# Changing a nanobody against a Sphingomonas DUF4326 protein

A leucine on one of the target's helices sits amid the modelled binding site, approached by the nanobody's framework and two of its loops. The target is a DUF4326 domain-containing protein from Sphingomonas, possibly just one domain of it.

Target: MPHPAPRRLQRPRHARRSPRGAIYVGTRSPWASPFSSRTFGHVAAVQLHRSWLTGSIGHHELKLCGFNEREVAALFRLRERQLRAIASLRGRDLICWCPGASRWCHADTLIALANAERIAA

Starting nanobody: QVQLVESGGGLVQAGGSLRLSCAASGSTFSSLSMGWYRQAPGKQRDFLAVIFSGGITSYADSVKGRFTISRDNAKNTAYLQMNSLKVEDTAVYYCAASGPNSRGTIYWGQGTQVTVSS

The two are predicted to dock like this:
Amino acid sequence: MPHPAPRRLQRPRHARRSPRGAIYVGTRSPWASPFSSRTFGHVAAVQLHRSWLTGSIGHHELKLCGFNEREVAALFRLRERQLRAIASLRGRDLICWCPGASRWCHADTLIALANAERIAA
Amino acid sequence: QVQLVESGGGLVQAGGSLRLSCAASGSTFSSLSMGWYRQAPGKQRDFLAVIFSGGITSYADSVKGRFTISRDNAKNTAYLQMNSLKVEDTAVYYCAASGPNSRGTIYWGQGTQVTVSS
Repeated sequence: MPHPAPRRLQRPRHARRSPRGAIYVGTRSPWASPFSSRTFGHVAAVQLHRSWLTGSIGHHELKLCGFNEREVAALFRLRERQLRAIASLRGRDLICWCPGASRWCHADTLIALANAERIAA
Repeated sequence: QVQLVESGGGLVQAGGSLRLSCAASGSTFSSLSMGWYRQAPGKQRDFLAVIFSGGITSYADSVKGRFTISRDNAKNTAYLQMNSLKVEDTAVYYCAASGPNSRGTIYWGQGTQVTVSS
């Protein structure tokens, strides 16, 4: 039997922890997006996160977004850490605060990368 | 070498609107990502907006809903439409550009002054 595809789950407001087997990827987790919805807007923040993790934007785009040299270096170090650890997310449901019906969540990018799916740049 | 020339700045009453233009030359414009910054006297240069070569836009919270960045690849020009202007928007406005072959170099225009009076 094929294994069910991993899903993005919405964390309930009153939940004290993630469901068994799911990994929390929202704010204050090691998998949090460094692109704040408050700074960039929700859709653009998700698009920037996808582009940054997949390598479709680099140093010059990050500078154009207002990051200084130190911050850009930190973003590349974070990207390296997350990519080295991404296999730990393979086959796992991911959970964040985003509504389940939202078309835009960074967790969907993490699912695609962890499970070796090709994603749009 | 990319050259950027801003235009459209000037004096405007609070509540008014201005459209800034940034004409680019010296590179394939469609491959450039374009941005707008501003700097008030004695302050740091602040990020305002970016439009990537693929069309994705992003805005600083301070201008979201009032400012719109756009581009016209046929005219090699980026625009910043500024509505509902406030005295606090008074600054020199700079166009910025970068591309995949710039190796992180940001090209800057010389700036255009925007003054909002009450």

All structures and binding effects here are computed, not measured. Numbering is sequential along each chain, not by an antibody scheme. Changed residues belong to the binder, and their partners to the target. Each variant is compared with the parent, the best design so far.

## Serine 33 to asparagine, glycine 99 to proline, isoleucine 106 to threonine

Ser33 in CDR1 brushes target Glu61 and Leu64. In CDR3, Gly99's backbone hydrogen-bonds to His60, and Ile106 rests against Lys63 and Leu64. Is this variant a downgrade?

Prediction: yes, a downgrade. No reliable pose emerges. Proline may strain the loop, and threonine brings a hydroxyl to a greasy contact, but neither is tested alone.

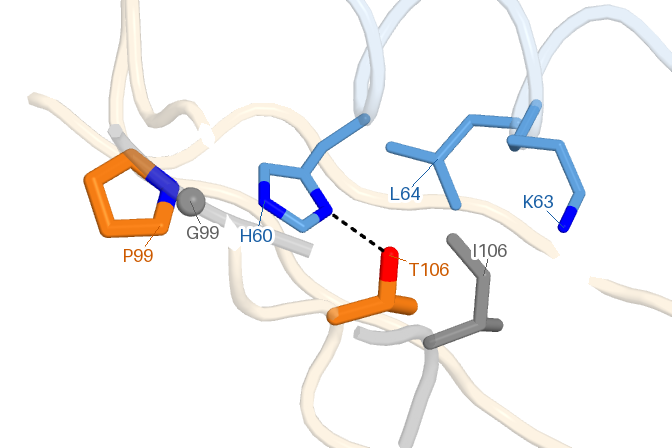
Isoleucine 106 to threonine and glycine 99 to proline near His60, Lys63 and Leu64, with old side chains gray, new ones orange and target residues blue. Throughout, dashed lines are the polar contacts of just the one model drawn; the discussion ignores those that don't recur across predictions.

## Isoleucine 106 to valine

Ile106 leans on target Lys63 and Leu64. What does trimming one carbon do to affinity?

Prediction: raises it greatly. Val106 keeps both partners, so the contacts do not explain the gain; perhaps the shorter hydrophobic side chain fits more comfortably. This becomes the parent.

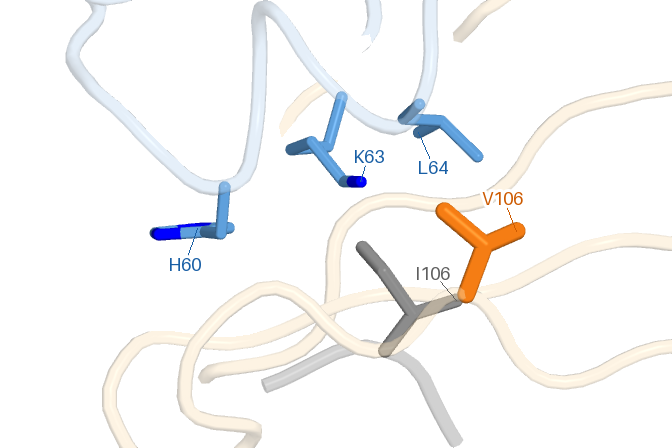
Isoleucine 106 to valine beside target His60, Lys63 and Leu64.

## Glycine 104 to aspartate

Gly104 in CDR3 lies just within reach of target His59, Lys63 and Glu69. Does aspartate improve binding?

Prediction: no, a large regression. The variant cannot be placed confidently. Its negative charge may repel Glu69, or the loop may need glycine's compactness and backbone freedom.

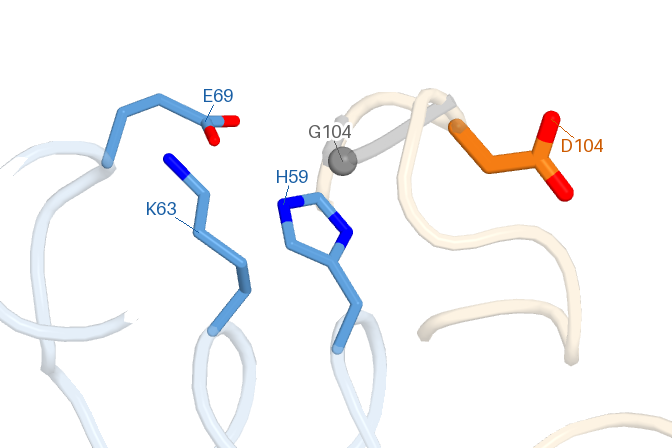
Glycine 104 to aspartate, overlaid on the parent's pose, near target His59, Lys63 and Glu69.

## Proline 100 to tyrosine, threonine 105 to glycine

In CDR3, Pro100 lies against target His60, while Thr105 has no steady partner. Does the variant hold on as well as before?

Prediction: no, it holds on far less well. Its pose is uncertain. Tyrosine may crowd His60, or the two changes together may loosen the loop.

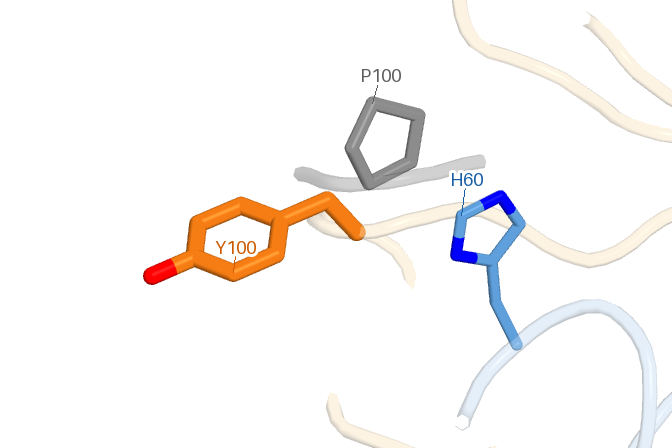
Proline 100 to tyrosine beside target His60.

## Alanine 97 to histidine

Ala97, at the base of CDR3, grazes target Leu64. Does histidine weaken or strengthen binding?

Prediction: weakens it sharply. His97 also only grazes Leu64. A rigid, polar ring may sit poorly beside this hydrophobic residue, though the contacts reveal no cause.

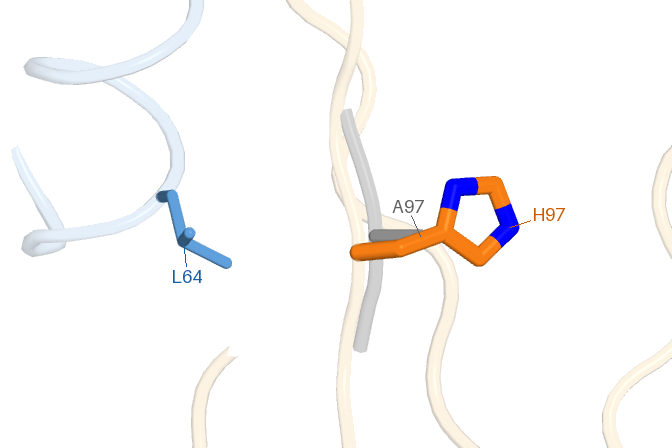
Alanine 97 to histidine near target Leu64.

## Glycine 99 to arginine, arginine 103 to histidine, glycine 104 to tyrosine

These CDR3 residues touch the target lightly in this parent: Gly99 at His60, Arg103 at His59, and Gly104 at His59, Lys63 and Glu69. Should the variant count as a downgrade?

Prediction: yes, a severe one. No dependable pose is found. Replacing both glycines with bulky residues could distort the loop.

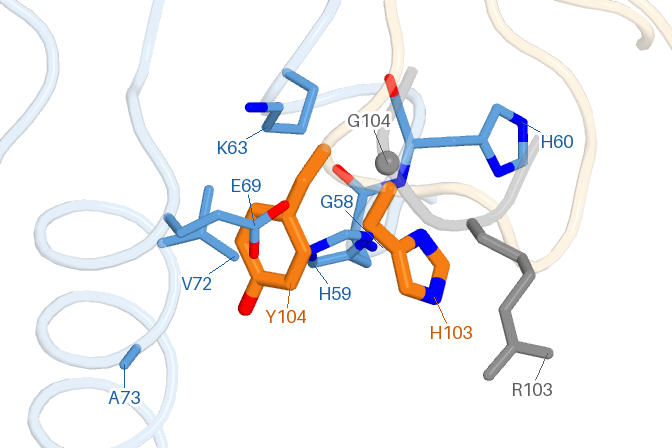
Glycine 104 to tyrosine and arginine 103 to histidine, overlaid on the parent's pose, near target His59, His60, Lys63 and Glu69.

## Methionine 34 to isoleucine, serine 58 to alanine

Met34 in CDR1 skims target Leu64. Ser58 in CDR2, initially hydrogen-bonded to Phe40's backbone, only brushes Ala44 and Leu48 in this parent. What happens to affinity?

Prediction: it rises. The same light contacts remain. Alanine may suit its nonpolar neighbors better than serine, but either change could be responsible. Both pass into the new parent.

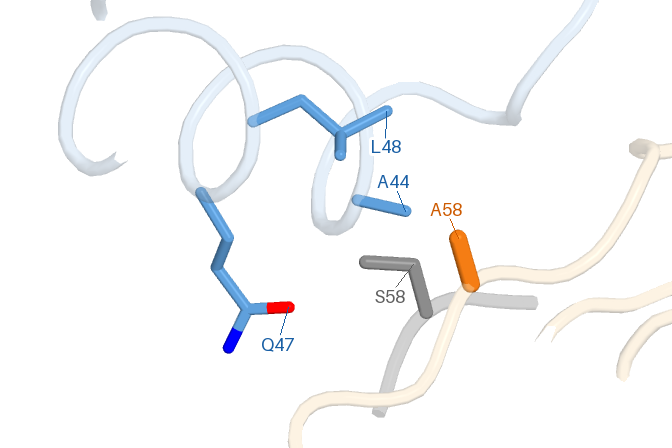
Serine 58 to alanine near target Ala44, Gln47 and Leu48.

## Isoleucine 56 to alanine, alanine 97 to glycine, glycine 104 to serine

Ile56 in CDR2 grazes target Ser51, Ala97 grazes Leu64, and Gly104 sits near His59, Lys63 and Glu69. Is this an improvement in binding?

Prediction: no, a regression. Ala56 has no steady contact, and Gly97 stays near Leu64. Ser104 hydrogen-bonds to Glu69, and binder Ser98 to His60's backbone, but these bonds apparently cannot offset the lost hydrophobic surface or altered loop flexibility.

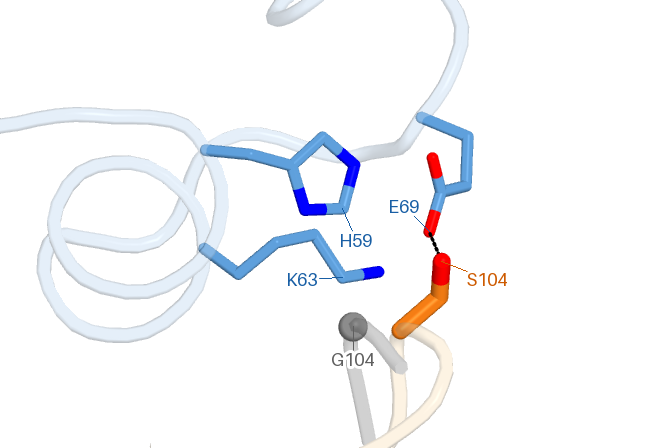
Glycine 104 to serine near target His59, Lys63 and Glu69.

## Serine 31 to methionine, proline 100 to threonine

Ser31 in CDR1 skims target His60, against which Pro100 rests. Does the variant keep its hold?

Prediction: yes, about as well. Both new residues merely brush His60, while binder Ser33 gains a hydrogen bond to it and binder Phe52 meets Leu64. Gains and losses may cancel, and the parent stays.

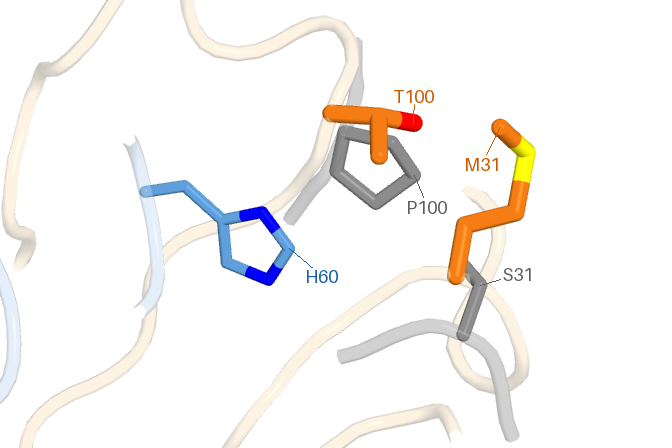
Proline 100 to threonine and serine 31 to methionine around target His60.

## Phenylalanine 52 to asparagine, threonine 57 to glutamine

In CDR2, Phe52 nestles among target Leu48, Ile57, Glu61 and Cys65, while Thr57 brushes Ala44 and Gln47. Is binding weakened or strengthened?

Prediction: greatly weakened. The pose is unresolved. Putting a small amide in place of the ring on this largely hydrophobic patch is the likelier cause.

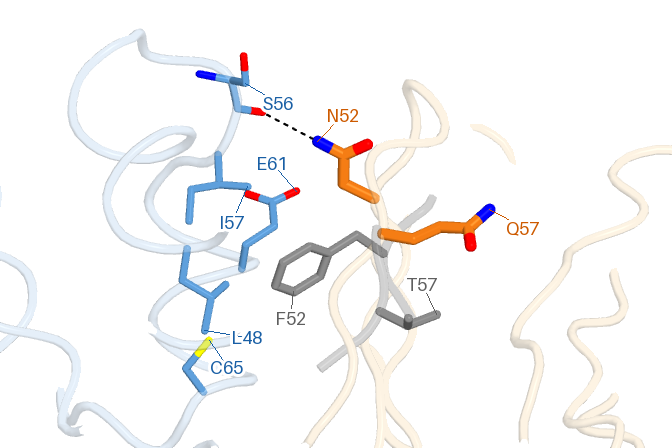
Phenylalanine 52 to asparagine and threonine 57 to glutamine, with target Leu48, Ile57, Glu61 and Cys65.

## Serine 102 to proline

Ser102 in CDR3 makes no lasting target contact. Is proline a downgrade?

Prediction: yes, a downgrade. Pro102 presses against target His59 and forms a backbone hydrogen bond to it, and binder Ser33 bonds to His60. However, binder Phe52 loses Cys65 and Pro100 loses His60. Stiffening the loop seems to trade established contacts for less useful ones.

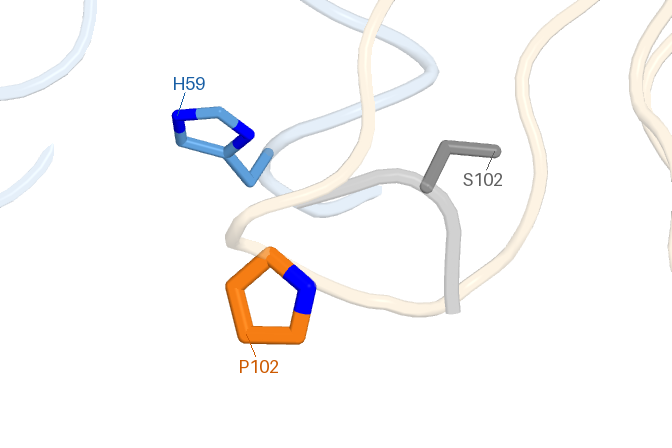
Serine 102 to proline beside target His59, with the parent overlaid on the new pose.

## Phenylalanine 52 to leucine, glycine 99 to threonine, threonine 105 to glycine

Phe52 covers target Leu48, Ile57, Glu61 and Cys65, Gly99 skims His60, and Thr105 has no regular partner. How does affinity respond?

Prediction: it falls. The pose shifts, with Leu52 keeping only Ile57, Thr99 losing touch and Gly105 grazing His60. Binder Ser33 bonds to Glu61, and framework Tyr37 and Phe47 settle against Leu64, but Pro100 leaves His60 and Val106 leaves Leu64. Leucine may be too small to replace the ring.

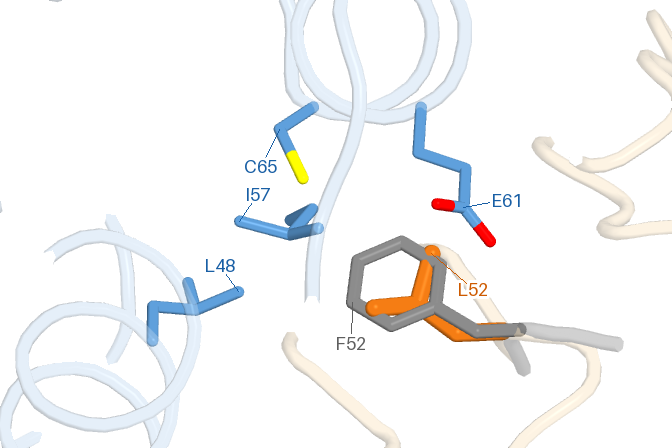
Phenylalanine 52 to leucine among target Leu48, Ile57, Glu61 and Cys65.

## Serine 33 to histidine, alanine 97 to methionine, glycine 99 to asparagine

All three make glancing target contacts: Ser33 with His60, Glu61 and Leu64, Ala97 with Leu64, and Gly99 with His60. Does the variant improve binding?

Prediction: yes, an improvement. His33 lies against His60 and Glu61, while Met97 and Asn99 remain light contacts. Binder Phe52 reaches Leu64, and Ser98 and Pro100 gain hydrogen bonds with His60. The histidine ring plausibly fills space that serine leaves open, though the credit cannot be divided. All three enter the new parent.

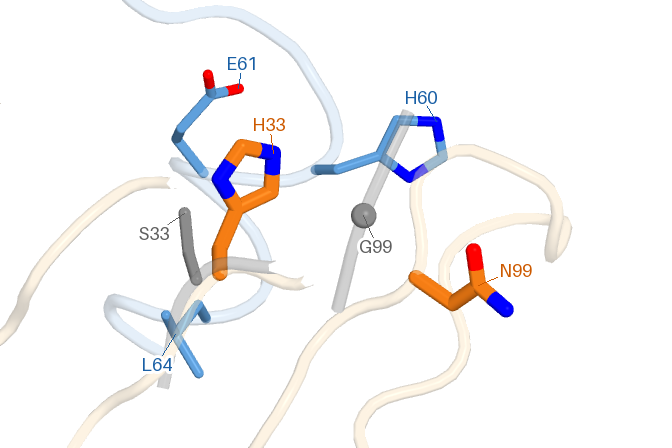
Serine 33 to histidine and glycine 99 to asparagine near target His60, Glu61 and Leu64.

## Histidine 33 to serine, phenylalanine 52 to leucine, glycine 104 to aspartate

His33 meets target His60 and Glu61, and Phe52 meets Leu48, Ile57, Glu61 and Leu64. Gly104's backbone now hydrogen-bonds to Lys63. Does the variant hold on as well?

Prediction: no, far less well. Binder Ser33 and Ser53 hydrogen-bond to Glu61, Asp104's backbone bonds to His60, and Ser98 meets Leu64. Leu52 contacts only Glu61 and Cys65, and framework Asp61 and Lys64 lose target Gly41 and Val43. New polar bonds seem poor compensation for two rings, and Asp104 has already fared badly alone.

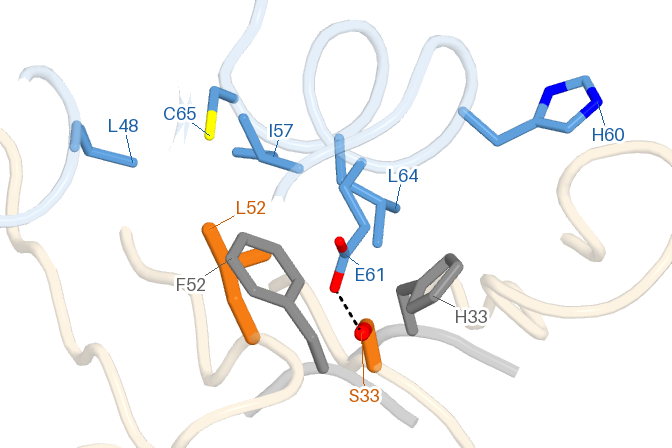
Phenylalanine 52 to leucine and histidine 33 to serine, with target Leu48, Ile57, His60, Glu61 and Leu64.

## Phenylalanine 52 to tyrosine, isoleucine 56 to leucine

Phe52 sits among target Leu48, Ile57, Glu61 and Leu64, while Ile56 skims Ser51, Ser56 and Ile57. Do these changes weaken or strengthen binding?

Prediction: they weaken it greatly. No trustworthy pose results. The patch may have no room for tyrosine's hydroxyl, although leucine's different branching could also matter.

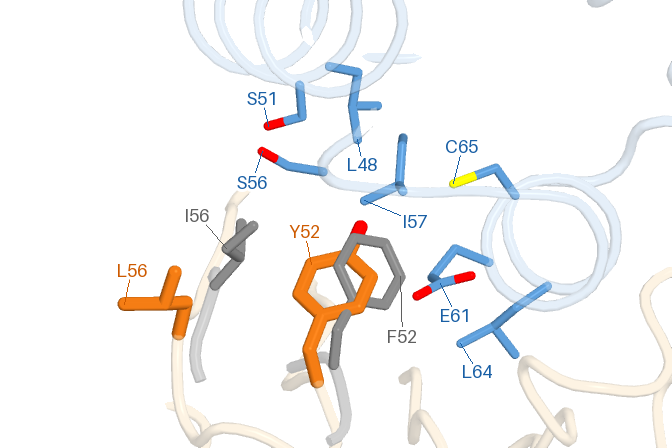
Phenylalanine 52 to tyrosine and isoleucine 56 to leucine, overlaid on the parent's pose, near target Leu48, Ser51, Ile57 and Leu64.

## Tyrosine 59 to phenylalanine, glycine 104 to arginine

Tyr59 in CDR2 brushes target Phe40, Ala44 and Gln47, and Gly104 bonds through its backbone to Lys63. Is the variant a downgrade?

Prediction: yes, a steep one. Its placement is uncertain. With both charges faring badly at 104, crowding or backbone strain seems likelier than charge alone, though Phe59 may contribute.

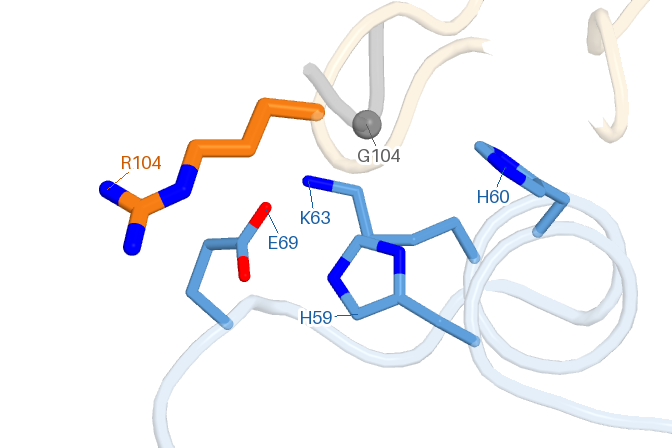
Glycine 104 to arginine near target His59, His60, Lys63 and Glu69.

## Glycine 35 to isoleucine, isoleucine 56 to histidine, glycine 104 to serine

Gly35 in CDR1 grazes target Leu64, Ile56 skims Ser51, Ser56 and Ile57, and Gly104 hydrogen-bonds to Lys63. What do the changes do to affinity?

Prediction: lower it greatly. No convincing pose appears. Ile35 might crowd Leu64, but the other changes fall at positions already altered in weaker variants.

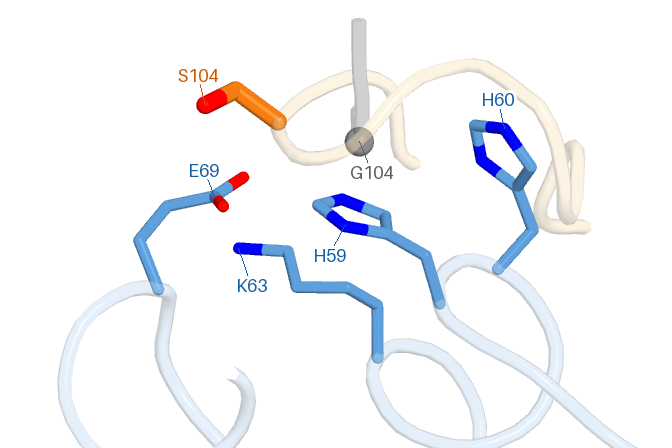
Glycine 104 to serine, overlaid on the parent's pose, near target His59, His60, Lys63 and Glu69.

## What this target wants from a binder

The best design carries His33, Ile34, Ala58, Met97, Asn99 and Val106. It is predicted to bind far better than the start, with a moderately confident interface.

Final nanobody: QVQLVESGGGLVQAGGSLRLSCAASGSTFSSLHIGWYRQAPGKQRDFLAVIFSGGITAYADSVKGRFTISRDNAKNTAYLQMNSLKVEDTAVYYCAMSNPNSRGTVYWGQGTQVTVSS

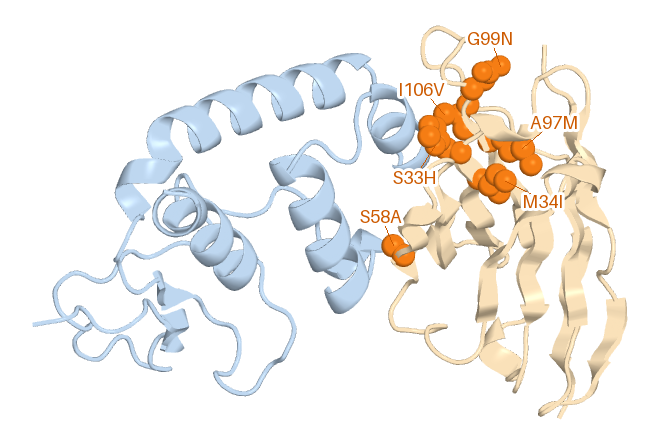
The final complex, with the target pale blue, the binder pale orange and side chains that differ from the start as orange spheres.

The predictions favor a close hydrophobic fit around target Leu64, supplied by binder Val50, Phe52 and Val106, with Tyr37 hydrogen-bonding to the leucine's backbone. Valine at 106 is the clearest single gain. Phenylalanine, which also covers Leu48 and Ile57, appears preferred at 52, though it is never replaced alone.

Target His60 is held by the binder's His33 ring and by hydrogen bonds from Ser98 and Pro100. At the other end of the site, binder Phe47, Asp61 and Lys64 meet target residues Phe40 to Val43, and little Ala58 fits against Ala44.

The predictions favor keeping glycine at 104 and, less certainly, isoleucine at 56, since every variant replacing either fares worse. They discourage proline at 102 and histidine at 97, where flexible methionine is accommodated. Extra hydrogen bonds are not expected to help when they come at the cost of close packing.